# Editing a nanobody against HUB1

Target, the ubiquitin-like modifier HUB1 from Sordariales: MIIVTVNDRLGTKAQIPALPSDTIKQFKVMVAMKIGREPHEILLKRQGERPFKDILTLSEYGISNGVQIDLEVDAGD

Starting nanobody: QVQLVESGGGLVQAGGSLRLSCAASGSISSNNFSGWYRQAPGKERELVAAINGGGGAHYADSVKGRFTISRDNAKNTVYLQMNSLKPEDTAVYYCNFIEFYLSGGTETPESYWGKGTPVTVSS

Backbone model:
Amino acid sequence: MIIVTVNDRLGTKAQIPALPSDTIKQFKVMVAMKIGREPHEILLKRQGERPFKDILTLSEYGISNGVQIDLEVDAGD
Amino acid sequence: QVQLVESGGGLVQAGGSLRLSCAASGSISSNNFSGWYRQAPGKERELVAAINGGGGAHYADSVKGRFTISRDNAKNTVYLQMNSLKPEDTAVYYCNFIEFYLSGGTETPESYWGKGTPVTVSS
Repeated sequence: MIIVTVNDRLGTKAQIPALPSDTIKQFKVMVAMKIGREPHEILLKRQGERPFKDILTLSEYGISNGVQIDLEVDAGD
Repeated sequence: QVQLVESGGGLVQAGGSLRLSCAASGSISSNNFSGWYRQAPGKERELVAAINGGGGAHYADSVKGRFTISRDNAKNTVYLQMNSLKPEDTAVYYCNFIEFYLSGGTETPESYWGKGTPVTVSS
């Protein structure tokens, strides 16, 4: 179990527990449940990079315990 | 200090139904997630269904329409109703509770896992 921080540009931070073997798709489910959105409404990425691909895992992106990643939400946050 | 007690697993024929229960003992805040994961031999553990405190639920694509997650907040119990079972659903099913605590103005998650309950679906 690792804890990943997702942070939007408005200062919202959420700490999301996950497994390193979770796909980005599965991880988006947990993020969406925490922030009250649908999984298809969110994009996850590192600053200056393309959004993470749904079929890859957290471990494949080098996302480990305590990592912070960027959250973007469709529609005016 | 949270202990999870799982029940309802077992052997069932394809097309059958099982209802899994996971009761949490001890104090649990209403600010929590709960869910079911499964792990088949030789495969990684995967999310099956999750439910938040307000009743919002999400399902893996492979179980949508067949499985239903629910919770009884008064009993701190989460259920997984598994209908139209297939041999591919054979796995050890684990319940999970994730509780969020405020610590210095930041919510901090703690995660609790059951020991797992085996489910075997025979053809």

The site spans a helical face of HUB1 (K25, Q26, V29, M30, M33, K34), neighboring strands (I3, Q15, I16, P17), and nearby L19, S21 and P39. Numbering runs sequentially along each chain, without an antibody scheme. All structures and binding effects here are computed, not measured, and may be mistaken.

## Trial 1

What does F100Q do in the binder's CDR3?

Prediction: It underperforms the starting design in silico. F100 rests against target K34, whereas the glutamine variant has no reliable pose. An aromatic ring probably suits the lysine's hydrocarbon stem better than a polar amide.

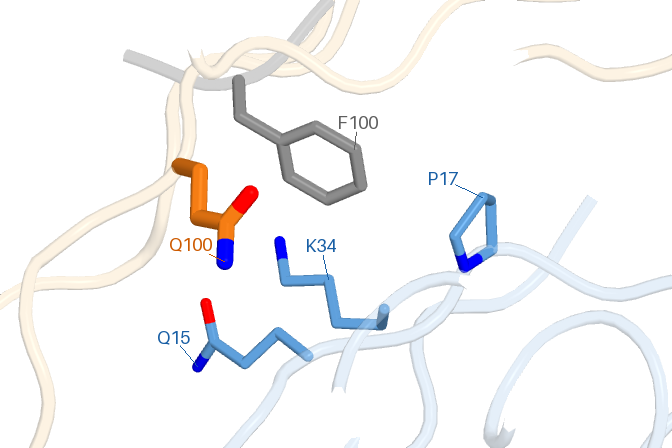
F100Q near target Q15, P17 and K34, with the old side chain gray, the new one orange and target residues blue. Only one of the repeated predictions is pictured each time, with dashes for its possible hydrogen bonds; the description keeps to bonds found in a majority of the models.

## Trial 2

How does T106R fare in CDR3?

Prediction: It performs about as well as the starting design. T106 only grazes target Q15, so there may be little to lose, though the arginine variant's placement is uncertain.

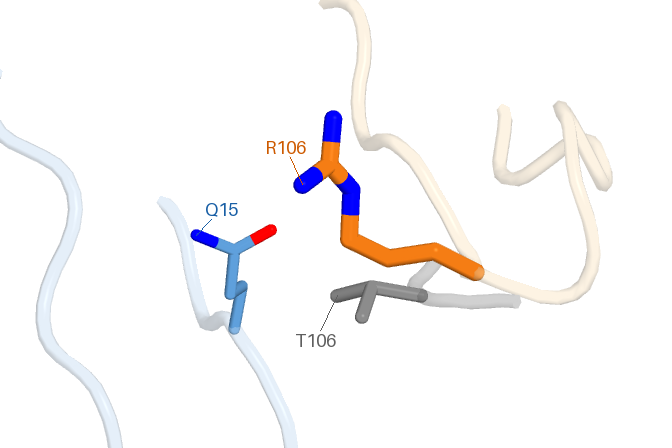
T106R near target Q15.

## Trial 3

What follows from H58A in CDR2?

Prediction: Computed affinity holds roughly steady. H58 lies against target V29, M33 and P39, while alanine reaches only V29. The ring's extra contacts appear dispensable.

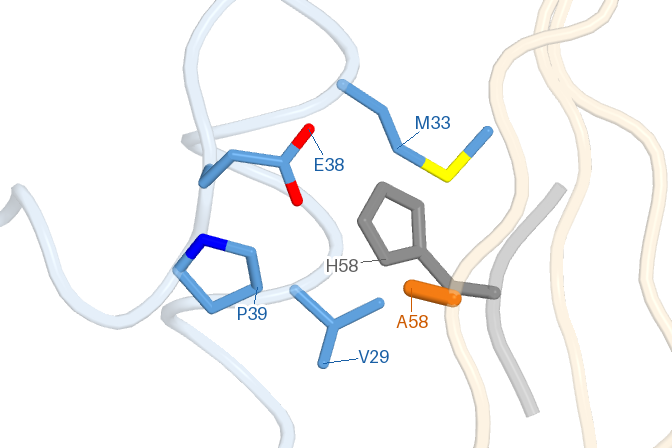
H58A near target V29, M33, E38 and P39.

## Trial 4

What is the effect of E107T in CDR3?

Prediction: Modelled affinity decreases. E107 forms a salt bridge with target K34, which neutral threonine cannot replace. The variant has no dependable pose, but losing that charge pair is a plausible cause.

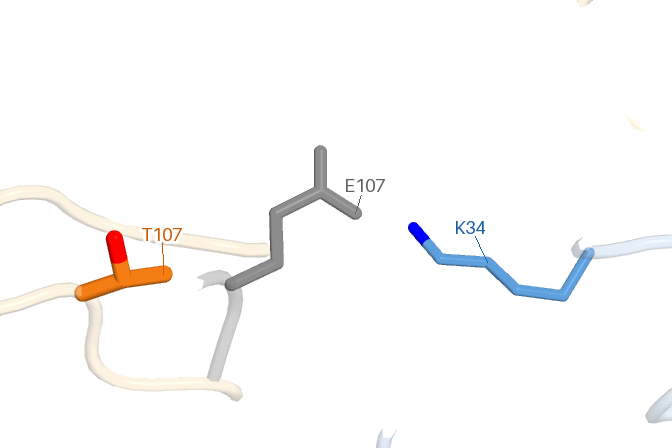
E107T overlaid on the earlier design's pose, near target K34.

## Trial 5

How does F100V+T108F perform in CDR3?

Prediction: The pair underperforms in silico, and the starting design remains the running best. The edits remove the ring against target K34 and add one where T108 skims target Q15. The resulting pose is unclear, and neither edit can be blamed alone.

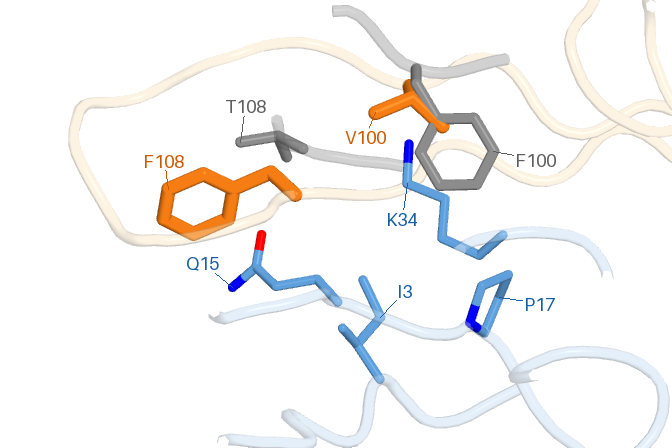
F100V+T108F overlaid on the earlier design's pose, near target I3, Q15, P17 and K34.

## Trial 6

What happens with F100W?

Prediction: Computed affinity increases greatly, and this becomes the running best. Tryptophan keeps the contact with target K34, reaches I16 and hydrogen-bonds to the Q15 backbone. Its larger ring and NH donor seem to bridge helix and strand.

Elsewhere, binder N52 gains a hydrogen bond to the target's M33 backbone, while binder I98 and T106 meet target M30 and K13, respectively. Binder F33 leaves target K34, and binder H58 leaves target M33 and P39.

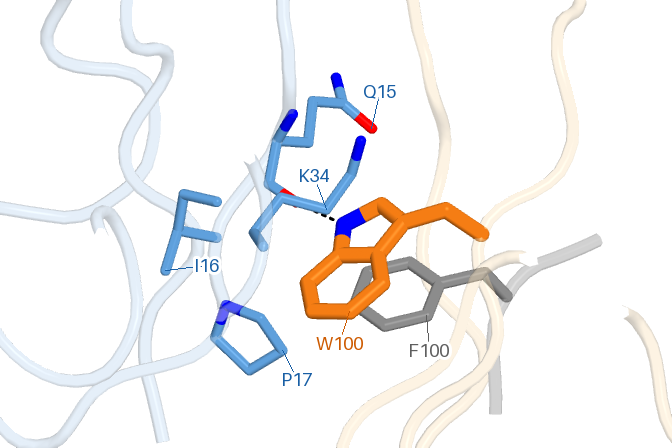
F100W near target Q15, I16, P17 and K34.

## Trial 7

What does H58M bring to CDR2?

Prediction: It underperforms the running best in silico. Methionine keeps histidine's contact with target V29 and adds M33, which binder A50 also gains. These contacts do not explain the decline.

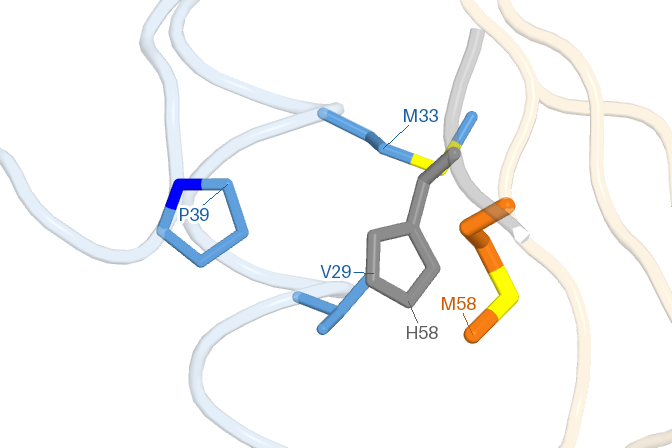
H58M near target V29, M33 and P39.

## Trial 8

How does W100R compare?

Prediction: Modelled affinity decreases sharply. Tryptophan's fit against target Q15, I16 and K34 gives way to an uncertain pose. Arginine lacks the aromatic ring and may also be repelled by K34.

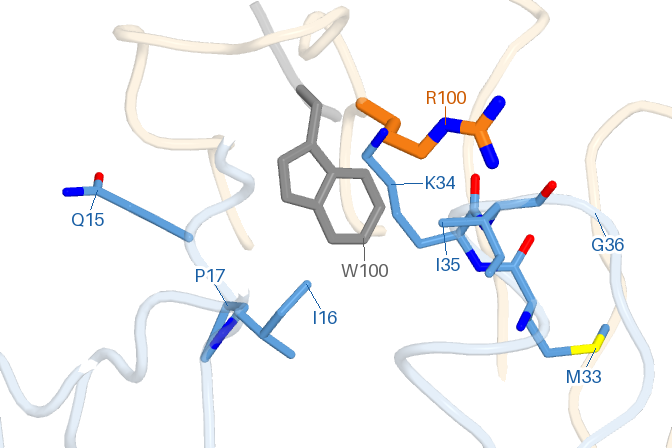
W100R overlaid on the earlier design's pose, near target Q15, I16, P17, M33, K34, I35 and G36.

## Trial 9

What comes of F33L+W100Y, in CDR1 and CDR3?

Prediction: The pair roughly matches the running best and is not kept. Binder position 33 trades target M30 for M33 and K34. Tyrosine retains the Q15 backbone hydrogen bond and K34 contact but loses I16.

Binder H58 regains target M33 and P39 and hydrogen-bonds to E38, while binder I98 and T106 lose contacts. Gains may offset losses, and the edits' separate effects are unknown.

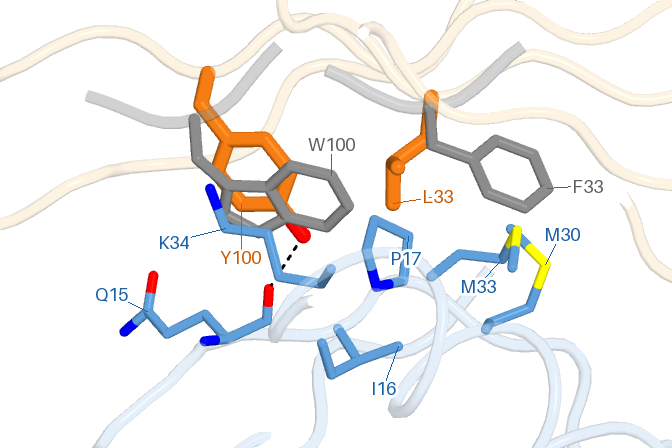
F33L+W100Y near target Q15, I16, P17, M30, M33 and K34.

## Trial 10

What does G56V do in CDR2?

Prediction: It underperforms in silico. Both residues merely brush target M33, so contacts offer no explanation. The loop may favor a backbone shape that glycine adopts more easily.

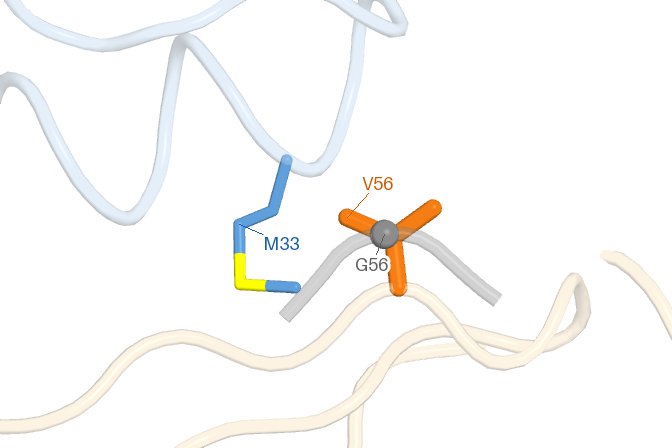
G56V near target M33.

## Trial 11

How does I98L+G105P fare in CDR3?

Prediction: Computed affinity decreases steeply. I98 sits against target P17 and M30, and G105 grazes target T12 and K13, but the variant cannot be placed reliably. Leucine's different branching, proline's rigidity or both could be responsible.

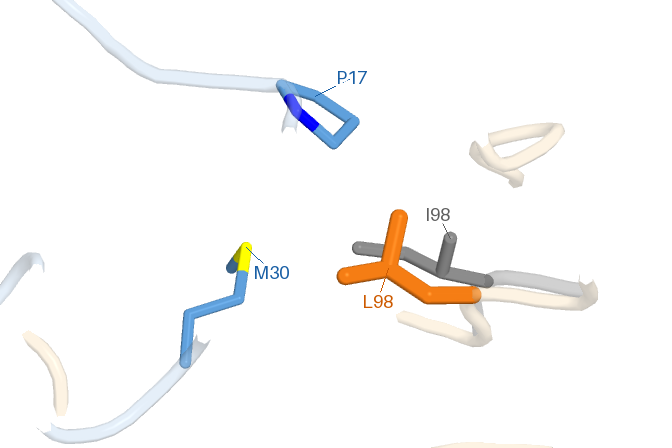
The I98L edit overlaid on the earlier design's pose, near target P17 and M30.

## Trial 12

What follows from I98V?

Prediction: It outperforms the running best in silico and is carried forward. Valine keeps both target P17 and M30 with one less carbon. Binder W100 now reaches target M30, binder H58 regains target P39, and the backbone of framework L47 hydrogen-bonds to target Q26. The smaller side chain may let the surfaces settle closer.

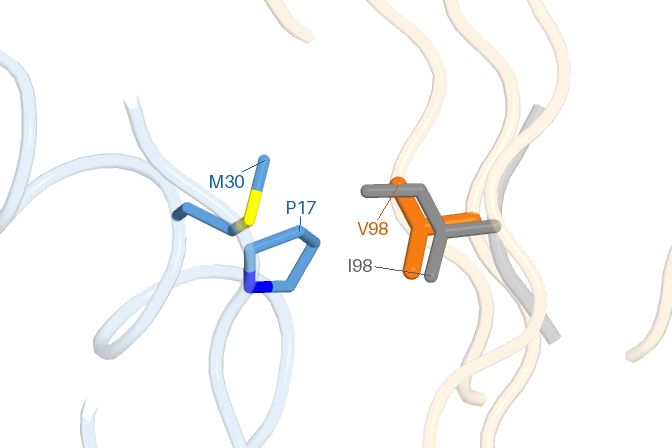
I98V near target P17 and M30.

## Trial 13

What is the effect of S34T+A57T, in CDR1 and CDR2?

Prediction: Modelled affinity increases, making this the running best. Binder position 34 has no lasting target contact before or after, and position 57 goes from none to brushing target M33. Binder P109 gains target I3, while binder E44 and H58 lose target S21 and P39, respectively. The threonines might steady the loops, but the contacts give no clear cause and neither edit is isolated.

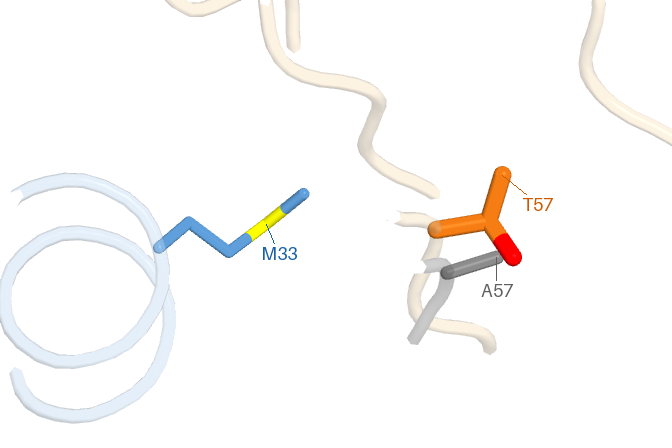
The A57T edit near target M33.

## Trial 14

How does P109H perform in CDR3?

Prediction: It underperforms in silico. Histidine keeps proline's contacts with target I3, Q15 and P17 and adds a hydrogen bond to Q15, while binder F33 gains target V29. Contacts alone do not account for the loss, so proline's restraint of the loop may matter.

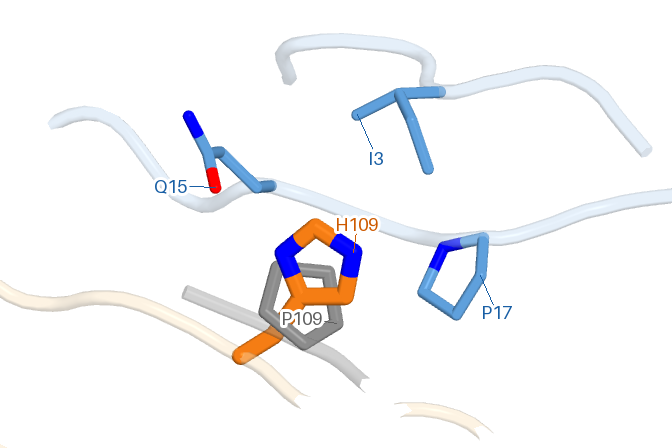
P109H near target I3, Q15 and P17.

## Trial 15

What happens with T106D?

Prediction: Computed affinity is essentially unchanged, and the edit is not kept. The faint contact with target Q15 disappears, while the backbone of binder E107 gains a hydrogen bond to Q15. Tolerating either charge suggests that position 106 is peripheral.

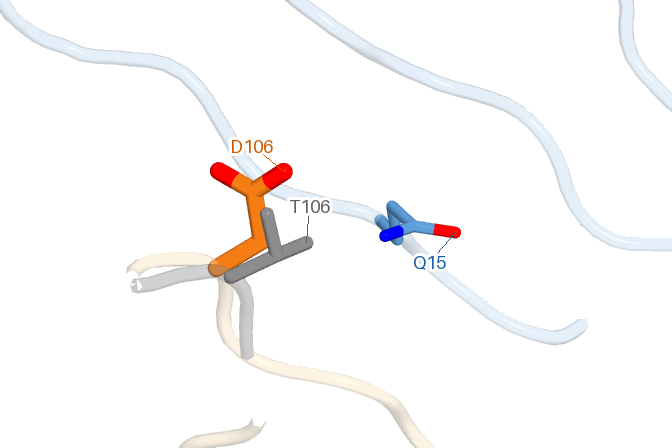
T106D near target Q15.

## Trial 16

What does F33H do in CDR1?

Prediction: It underperforms in silico by a wide margin. Histidine keeps phenylalanine's contacts with target M30 and M33 and adds K34, and framework D61 gains a salt bridge to target K25. Burying a polar ring against methionines may cost more than these additions return.

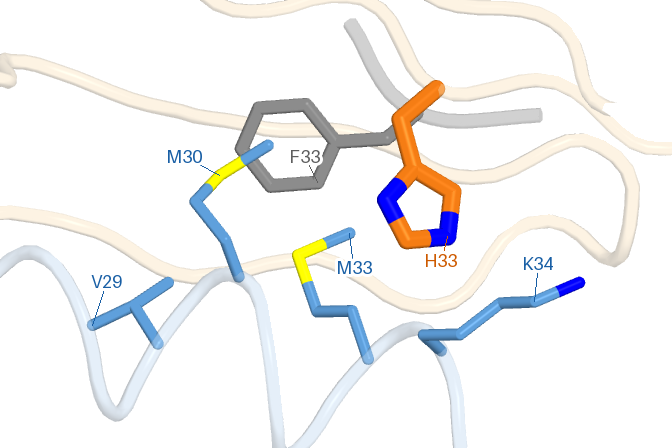
F33H near target V29, M30, M33 and K34.

## Trial 17

How does N31V compare in CDR1?

Prediction: Modelled affinity decreases, so the running best stands. N31's light touch on target K34 vanishes, and binder V98 and P109 lose target M30 and I3, respectively. Framework E44 and D61 gain polar contacts with target S21 and K25, which apparently do not compensate.

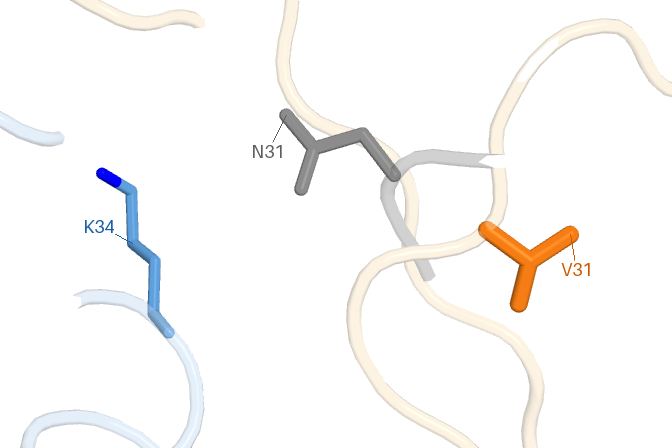
N31V near target K34.

## The overall best

The best design carries S34T+A57T+I98V+F100W and far outperforms the start in silico, with a confidently modelled interface.

Final nanobody: QVQLVESGGGLVQAGGSLRLSCAASGSISSNNFTGWYRQAPGKERELVAAINGGGGTHYADSVKGRFTISRDNAKNTVYLQMNSLKPEDTAVYYCNFVEWYLSGGTETPESYWGKGTPVTVSS

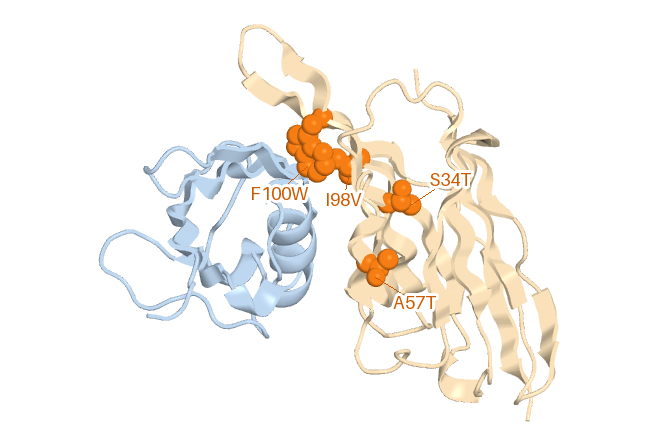
The final complex, with the target pale blue, the binder pale orange and side chains that differ from the start as orange spheres.

## What does HUB1 want from a binder?

The predictions favor nonpolar cover for the target's helix and adjoining strands, anchored by a few polar bonds. Binder position 100 does best with an aromatic hydrogen-bond donor: tryptophan lies against target M30 and K34 and bonds to the Q15 backbone. An acid at binder position 107 pairs with target K34.

They also favor a hydrophobic residue at binder position 33 against the target's methionines, a compact valine at 98 against target P17 and M30, and proline at 109 over the target's strands. Binder L47, A50, N52, S111 and W113 complete the modelled interface, and the threonines at 34 and 57 are favored as a pair. Position 106 tolerates either charge, and 58 accepts alanine but not methionine.

The predictions argue against glutamine or arginine at binder position 100, histidine at 33 or 109, valine at 31 or 56, and removing the charge at 107. Extra contacts alone do not reliably raise predicted affinity.